Designing a minibinder against a Bacillota GTP-binding protein

Picture a tyrosine on a short strand of the target, with side chains from several parts of a binder gathered around it. It is the landmark of our site on a GTP-binding protein from Bacillota, and our binder is a 70-residue miniprotein.

Here is the target: MSRKLSELKDEDMLIVNGYDVVSKEDFLNDLEFYKNKAERVYTTTQYKANVNAEYMLEDALEREYNNMYEGWLENIEQDVTEEDIKELQNIVDRILARNESTNICYIEDEKVIVDIK

And here is the starting binder: SPPLPVLLPVETVQLPGGEYEARAVAYREDGRRVVDVNVRSARGDLRRARVVDPDDPDDIDLEALVWEPR

Modelled complex:
């Protein structure tokens, strides 16, 4: 599917030639540069980094199991509460939220037709 | 300022040691085109490779990369 450049908002983020992420506004402000070089232009969606605290804990416990007796992992897992997981998840989410831009990647969405003269 | 990475589609690649799932990001750093590739096997083996200014930016030969343990 494709979109016309004129249909986008100035703040919409584009991917140019697979490597350059720029707003529509910046693309238009430097159009002389892009006019002969922008062979591939896409709209974007975002991927935000996320970390599942329960999986994080499980990985850590499995690693420690190497130092423990047979059955230890089952025993410690019974001690973990739903509240514990929520608290860990809150901490992880707080860390990820401190600088949201750090955690964003852009994904090519729809091809853009550069409909300017 | 931090890079504005482009997340590439997930790929499956055959490497020594078996089948890996490849996850990659592309971005520009100091004027250079960079692709960071991370691969993970079903057994949890993790490897990383970095490509700078690829010859064909639309077709990177994952099997030919120099993989480092992660």
């Amino acid at each position: 599917m494709s979109r016309k450049l004129s249909e986008l908002k100035d703040e919409d983020m584009l991917i140019v030639n697979g490597y350059d992420v720029v707003s529509k506004e910046d693309f238009l402000n430097d159009l002389e540069f892009y006019k002969n070089k922008a062979e591939r232009v896409y709209t974007t969606t975002q991927y935000k980094a996320n970390v599942n605290a329960e999986y994080m804990l499980e990985d850590a416990l499995e690693r420690e199991y190497n130092n423990m007796y047979e059955g230890w992992l089952e025993n410690i897992e019974q001690d973990v509460t739903e509240e514990d997981i929520k608290e860990l998840q809150n901490i992880v989410d707080r860390i990820l939220a401190r600088n949201e831009s750090t955690n964003i990647c852009y994904i090519e969405d729809e091809k853009v037709i550069v409909d300017i003269k | 300022s931090p890079p504005l990475p482009v997340l590439l589609p997930v790929e499956t690649v055959q490497l020594p040691g078996g089948e890996y799932e490849a996850r990659a990001v592309a971005y520009r750093e100091d004027g250079r085109r960079v692709v960071d590739v991370n691969v993970r096997s079903a057994r949890g083996d993790l490897r990383r490779a970095r490509v700078v200014d690829p010859d064909d930016p639309d077709d990177i030969d994952l099997e030919a990369l120099v993989w480092e343990p992660r």

Every structure and every effect on binding comes from computation, and none has been measured.

That tyrosine is the target's Tyr19, initially surrounded by the binder's Val6, Ala26, Arg33, Val35 and Pro57. Nearby, the binder's N-terminal loop runs along the target strand containing Cys105, Tyr106 and Ile107, and the target's Asp20 and Arg40 each make a salt bridge. Mutations are always in the binder, and each mutant is built on and compared with the baseline, the best design so far.

We begin with Leu7 to Gly, Val25 to Ile and Val35 to Ile. Leu7 rests against the target's Tyr47 and Ile107 and shares a backbone hydrogen bond with Tyr106, Val25 grazes Cys105, and Val35 touches Tyr19. I'd call this mutant a heavy loser for predicted binding. It cannot be placed reliably on the target. I suspect the glycine, which removes a hydrophobic anchor and loosens the backbone, though the isoleucines may share the blame.

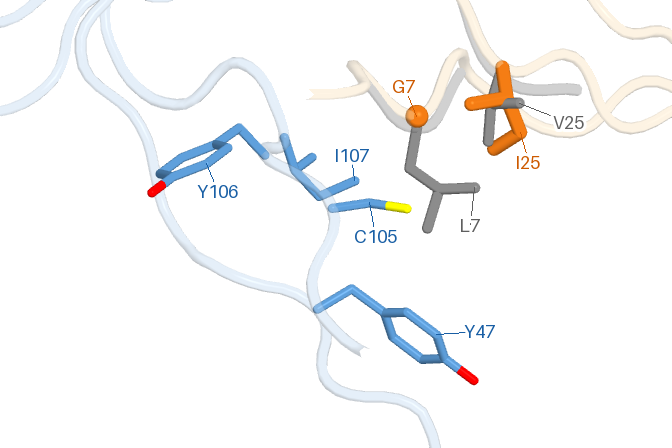
Leu7 to Gly and Val25 to Ile near the target's Tyr47, Cys105, Tyr106 and Ile107, with old side chains gray, new ones orange and target residues blue. Here and below, any dashes link polar atoms that lie close in one sampled model; a bond that most other predictions lack is treated as absent in the text.

Next is Arg28 to Asn, where the arginine forms a salt bridge with the target's Asp20. According to the prediction, this makes the binder no better or worse at holding the target. The asparagine leans on Tyr19, and the binder's Arg33 gains a hydrogen bond to the backbone of the target's Asn17, which may offset the lost bridge. We keep the arginine.

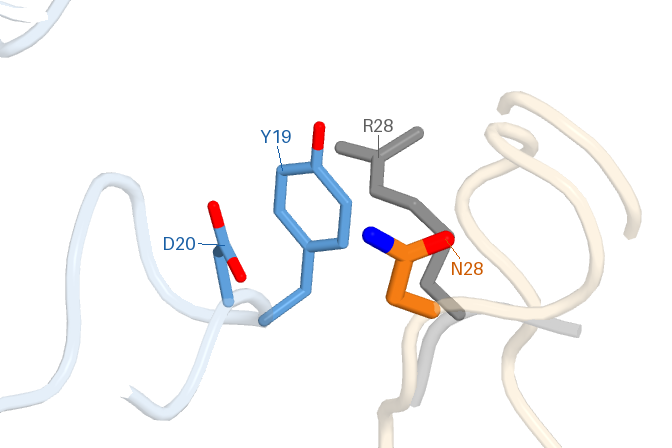
Arg28 to Asn beside the target's Tyr19 and Asp20.

Now take Val6 to Phe. The valine nestles against the target's Ile15 and Tyr19. With this mutation, the binder likely ranks far below the baseline. No dependable bound arrangement emerges. Both side chains are hydrophobic, so my inference is that the space is too tight for a rigid aromatic ring.

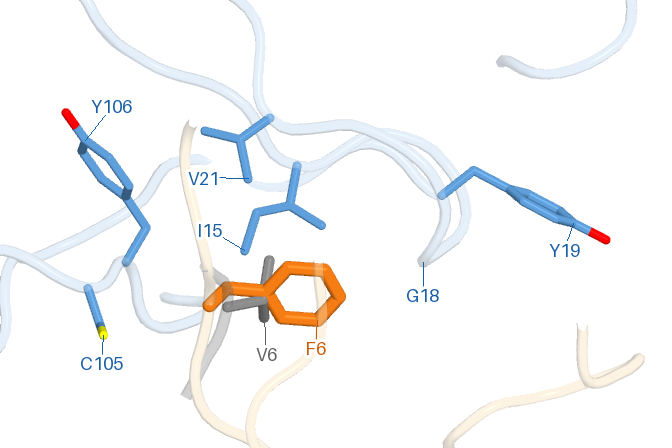
Val6 to Phe among the target's Ile15, Tyr19, Val21 and Tyr106.

Our next mutant combines Leu4 to Tyr, Val34 to Ile and Asp58 to Tyr. Leu4 lies against the target's Val21 and Tyr106, Val34 only brushes Tyr19, and Asp58 pairs with Arg40. I'd call the combination a loser for predicted binding. Positions 4 and 34 keep the same neighbors, while Tyr58 touches Arg40 without a salt bridge. The missing charge or the added bulk could be responsible, and we cannot separate them.

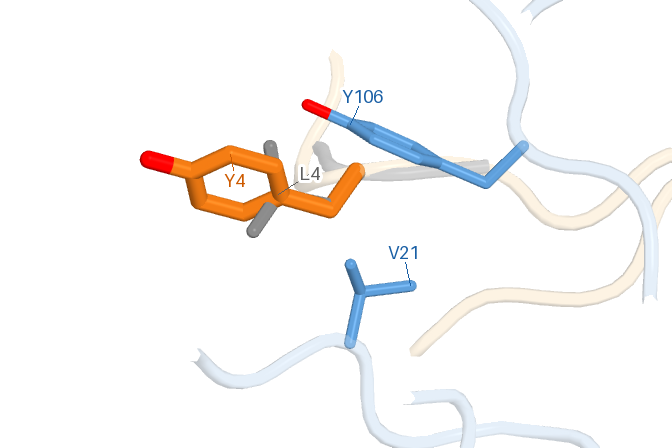
Leu4 to Tyr against the target's Val21 and Tyr106.

Consider Pro54 to Val, at a loop position that makes only glancing contact with the target's Tyr19. According to the prediction, this makes the binder better at holding the target. The backbone of Val54 now hydrogen bonds to Tyr19. Further along, the binder's Asp56 gains a salt bridge with Arg40 and Pro57 meets Gly18, although Asp58 comes close to the like-charged Glu108. Replacing proline frees a backbone amide and relaxes the chain, which plausibly lets the loop settle onto the target. This becomes the baseline.

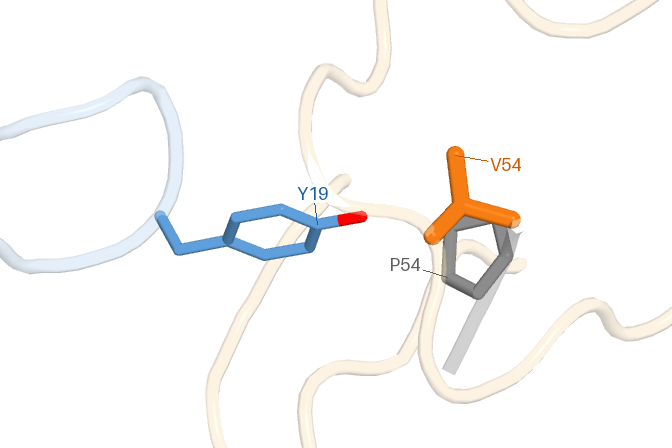
Pro54 to Val next to the target's Tyr19.

Then come Pro2 to Gly, Pro5 to Leu and Pro57 to Phe. Pro2 touches the target's Thr102, Pro5 touches Cys105 and hydrogen bonds to Tyr106 backbone to backbone, and Pro57 covers Gly18 and Tyr19. With these mutations, the binder likely ranks below the baseline. Leu5 preserves both interactions, but Gly2 scarcely reaches Thr102, Phe57 finds no lasting partner, and both salt bridges to Arg40 disappear. Disturbance of the loop around position 57 is a reasonable guess.

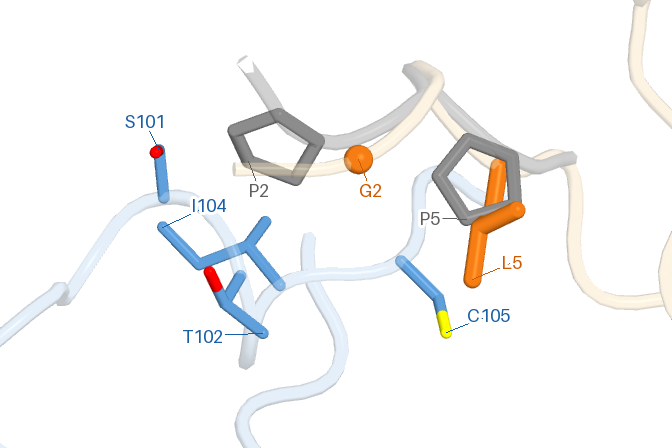
Pro5 to Leu and Pro2 to Gly near the target's Ser101, Thr102, Ile104 and Cys105.

What about Leu4 to Lys alone? The leucine sits against the target's Val21 and Tyr106. I'd call this a winner for predicted binding. The lysine touches the same residues, so the contacts don't explain the gain. Perhaps its long carbon chain supplies the packing while its positive tip suits an acidic target. Lys4 joins Val54 in the baseline.

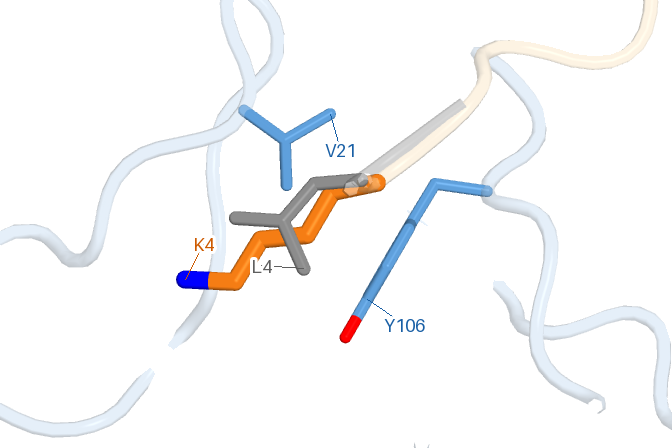
Leu4 to Lys against the target's Val21 and Tyr106.

We turn to Val66 to Asp, in a loop with no persistent target contact. According to the prediction, the binder holds the target about as well as before. The aspartate finds no partner either, which is probably why the new charge goes unnoticed. Val66 stays.

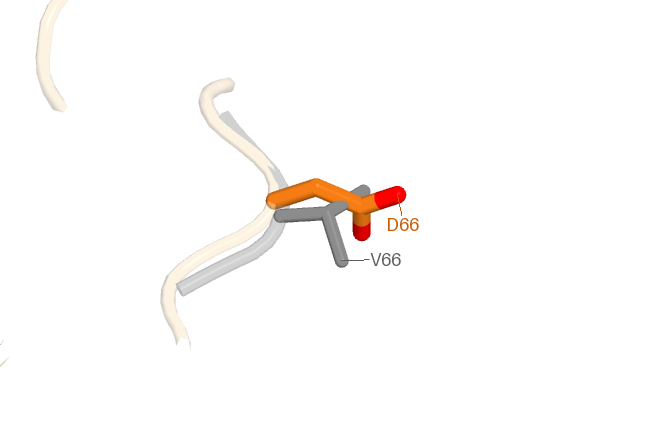
Val66 to Asp, with no target residue close enough to draw.

Next we have Tyr27 to Phe, on the binder's second strand, where the tyrosine just skims the target's Tyr19. With this mutation, the binder likely ranks alongside the baseline. The phenylalanine is equally peripheral, and the binder's Arg28 loses some packing against Asp20. The hydroxyl seems to contribute little, and the baseline is unchanged.

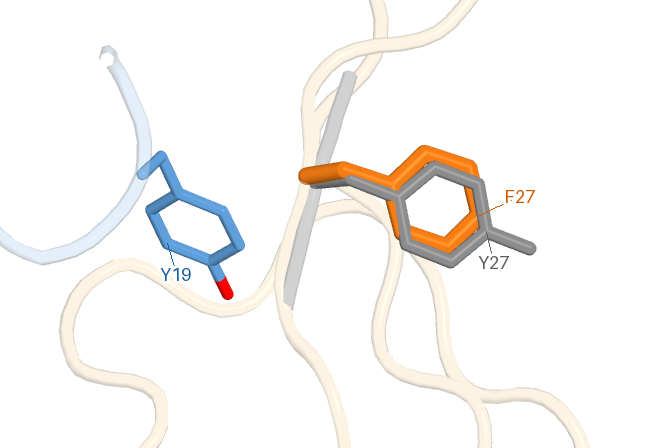
Tyr27 to Phe near the target's Tyr19.

Now combine Pro5 to Ser, Asp56 to Met and Asp58 to Ser. Pro5 contacts the target's Cys105 and the backbone of Tyr106, and both aspartates pair with Arg40. I'd call this mutant neutral for predicted binding. Ser5 keeps the backbone bond but gives up Cys105, Met56 lies against Asn17 and Arg40, and Ser58 disengages, ending the close approach to Glu108. The Arg40 bridges therefore look dispensable, at least when new packing and reduced repulsion can compensate. Nothing is carried forward.

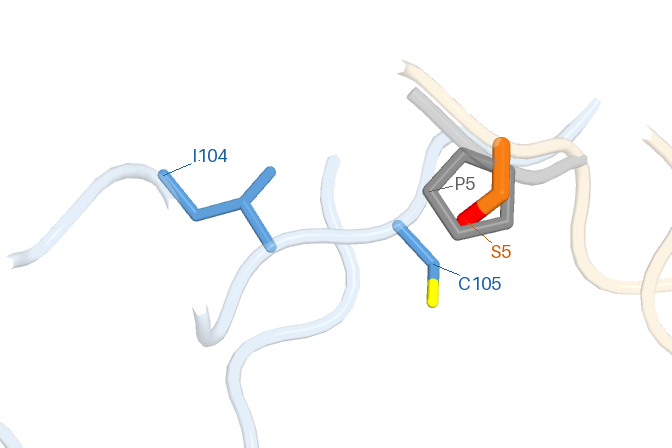
Pro5 to Ser beside the target's Ile104 and Cys105.

Here is Ala26 to Val, where the alanine sits directly against the target's Tyr19. According to the prediction, this makes the binder worse at holding the target. Val26 still touches Tyr19, and the binder's Arg28 now does too, but Val35 loses that contact, Val54 loses its hydrogen bond, and Asp56 parts from Arg40. The extra bulk probably nudges the tyrosine away from its other partners.

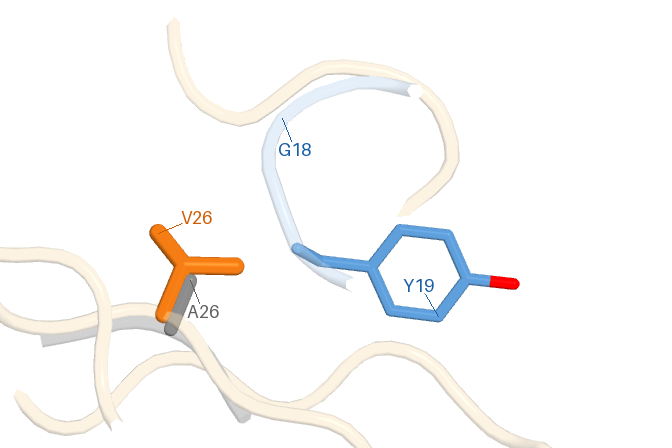
Ala26 to Val by the target's Gly18 and Tyr19.

Then there is Asp55 to Glu. The aspartate is only marginally in touch with the target's Asn17 and Tyr19. With this mutation, the binder likely ranks level with the baseline. The glutamate stays just as distant, so its extra length apparently reaches nothing useful, and we keep Asp55.

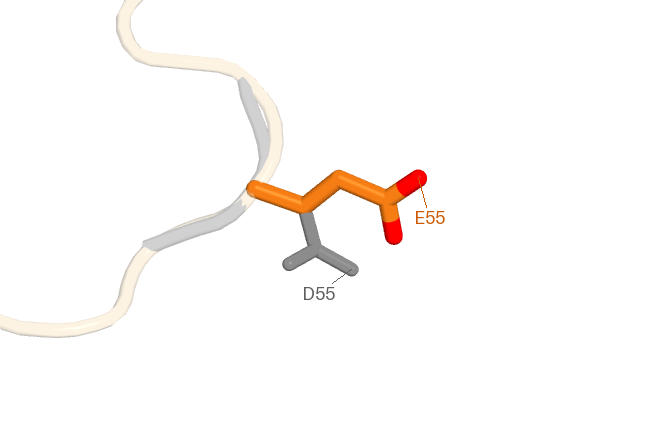
Asp55 to Glu, with no target residue near enough to show.

The next mutant carries Pro2 to Thr, Asp55 to Tyr and Pro57 to Phe. In the baseline, Pro2 rests on the target's Ser101 and Thr102, Asp55 grazes Asn17 and Tyr19, and Pro57 lies over Gly18 and Tyr19. I'd call this one a loser for predicted binding. Thr2 and Tyr55 make only faint contact, Phe57 disengages, and both Arg40 bridges go again. The repeat casts suspicion on Phe57, although both mutants containing it also replace Pro2.

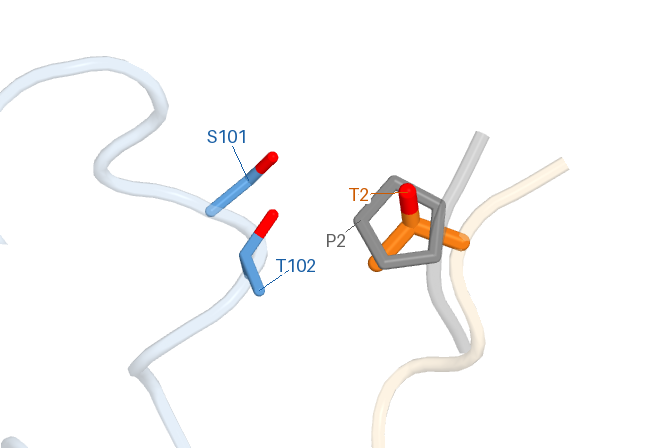
Pro2 to Thr near the target's Ser101 and Thr102.

Now try Asp56 to Asn, at a residue that forms a salt bridge with the target's Arg40. According to the prediction, the binder's hold on the target is essentially unchanged. The asparagine hydrogen bonds to Arg40 instead, suggesting that a neutral partner serves about as well as a charged one. Asp56 remains.

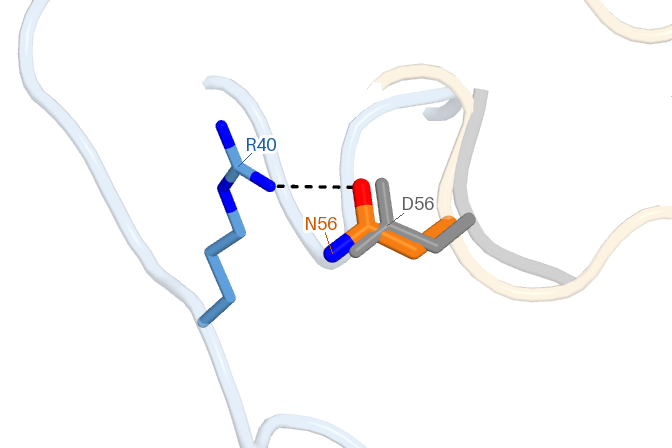
Asp56 to Asn facing the target's Arg40.

Let's look at Lys4 to Val, Pro5 to Ala and Pro57 to Asp together. Lys4 touches the target's Val21 and Tyr106, Pro5 meets Cys105 and the Tyr106 backbone, and Pro57 meets Gly18 and Tyr19. With these mutations, the binder likely ranks far below the baseline. Val4 keeps its neighbors and Ala5 keeps only the backbone bond. Asp57 ends up near the target's Glu39, and the binder loses both the Val54 hydrogen bond and the Asp56 bridge. Charge repulsion and an unsettled loop are plausible causes, and giving up the lysine may add to the cost.

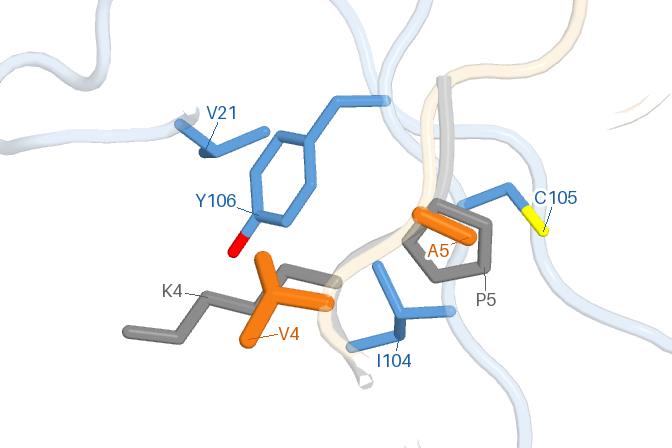
Lys4 to Val and Pro5 to Ala near the target's Val21, Ile104, Cys105 and Tyr106.

We return to position 6 with Val6 to Glu, replacing the side chain tucked against the target's Ile15 and Tyr19. I'd call this a heavy loser for predicted binding. The model finds no convincing way to seat the binder. A carboxylate in this hydrophobic spot would presumably shed its water without gaining a charged partner.

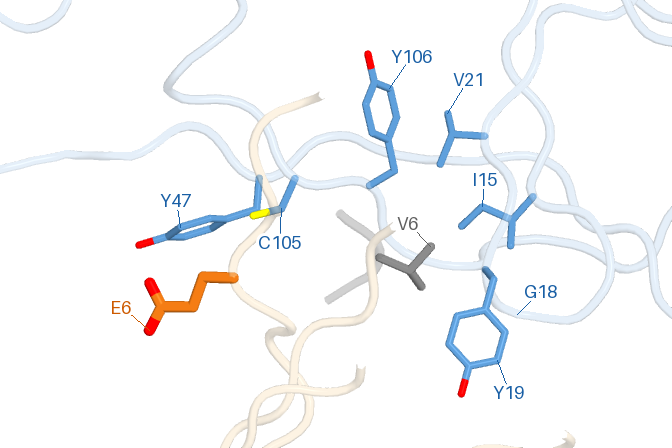
Val6 to Glu, laid onto the earlier design's pose, among the target's Ile15, Tyr19, Val21 and Tyr106.

Next comes Asp55 to Gln, again at the fringe of the target's Asn17 and Tyr19. According to the prediction, this leaves the binder no better or worse at holding the target. The glutamine makes the same slight contacts, so charge seems to matter little here. The baseline stands.

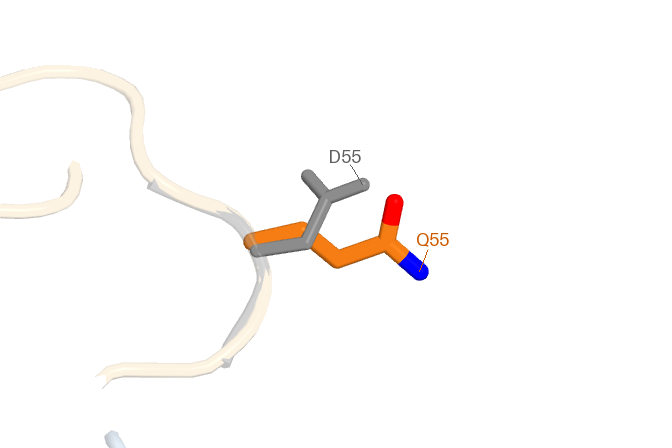
Asp55 to Gln, with no target residue within drawing range.

Now take Pro5 to Tyr, Val6 to Ile and Tyr27 to Phe. Pro5 contacts the target's Cys105 and the Tyr106 backbone, Val6 contacts Ile15 and Tyr19, and Tyr27 skims Tyr19. With these mutations, the binder likely ranks above the baseline. Ile6 keeps the valine's partners and also reaches Val21. Tyr5 retains the backbone bond, the binder's Leu7 takes over the Cys105 contact, and Asp56 lies closer against Arg40, while Pro2 lets go and Asp58 loses its bridge. Phe27 was neutral alone, which points toward positions 5 and 6. Isoleucine may fill the space better without a ring's bulk, but no mutant isolates it. All three mutations are kept.

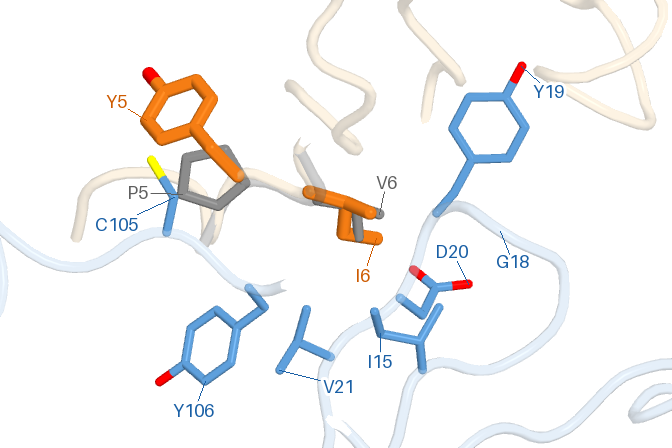
Val6 to Ile and Pro5 to Tyr near the target's Ile15, Tyr19, Val21, Cys105 and Tyr106.

That mutant is the best design overall. Carrying Lys4, Tyr5, Ile6, Phe27 and Val54, it is predicted to bind far better than the starting design, with a confidently modelled interface.

Its sequence is: SPPKYILLPVETVQLPGGEYEARAVAFREDGRRVVDVNVRSARGDLRRARVVDVDDPDDIDLEALVWEPR

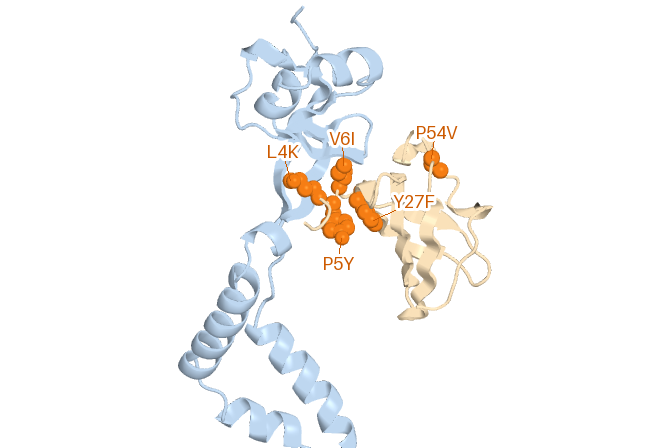
The final complex, with the target pale blue, the binder pale orange and side chains that differ from the start as orange spheres.

So what does this target want? The predictions favor a binder whose positions 5 and 7 hydrogen bond to the backbone of the target's Tyr106, with some freedom in the side chain at 5. They favor a medium, branched hydrophobic residue at 6, facing Ile15, Tyr19 and Val21, and lysine over leucine at 4. The leucine at 7, against Tyr47 and Ile107, appears worth keeping.

Around the target's Tyr19, they favor a small alanine at binder position 26, a valine at 54 whose backbone can hydrogen bond, and probably proline at 57, with Arg33 and Val35 completing the enclosure. The salt bridges to Asp20 and Arg40 look negotiable, and positions 27, 55 and 66 tolerate the single changes tried. The predictions argue against an aromatic ring or a negative charge at 6 and against extra bulk at 26. On weaker evidence, from combined mutations, they also argue against glycine at 7 and phenylalanine or aspartate at 57.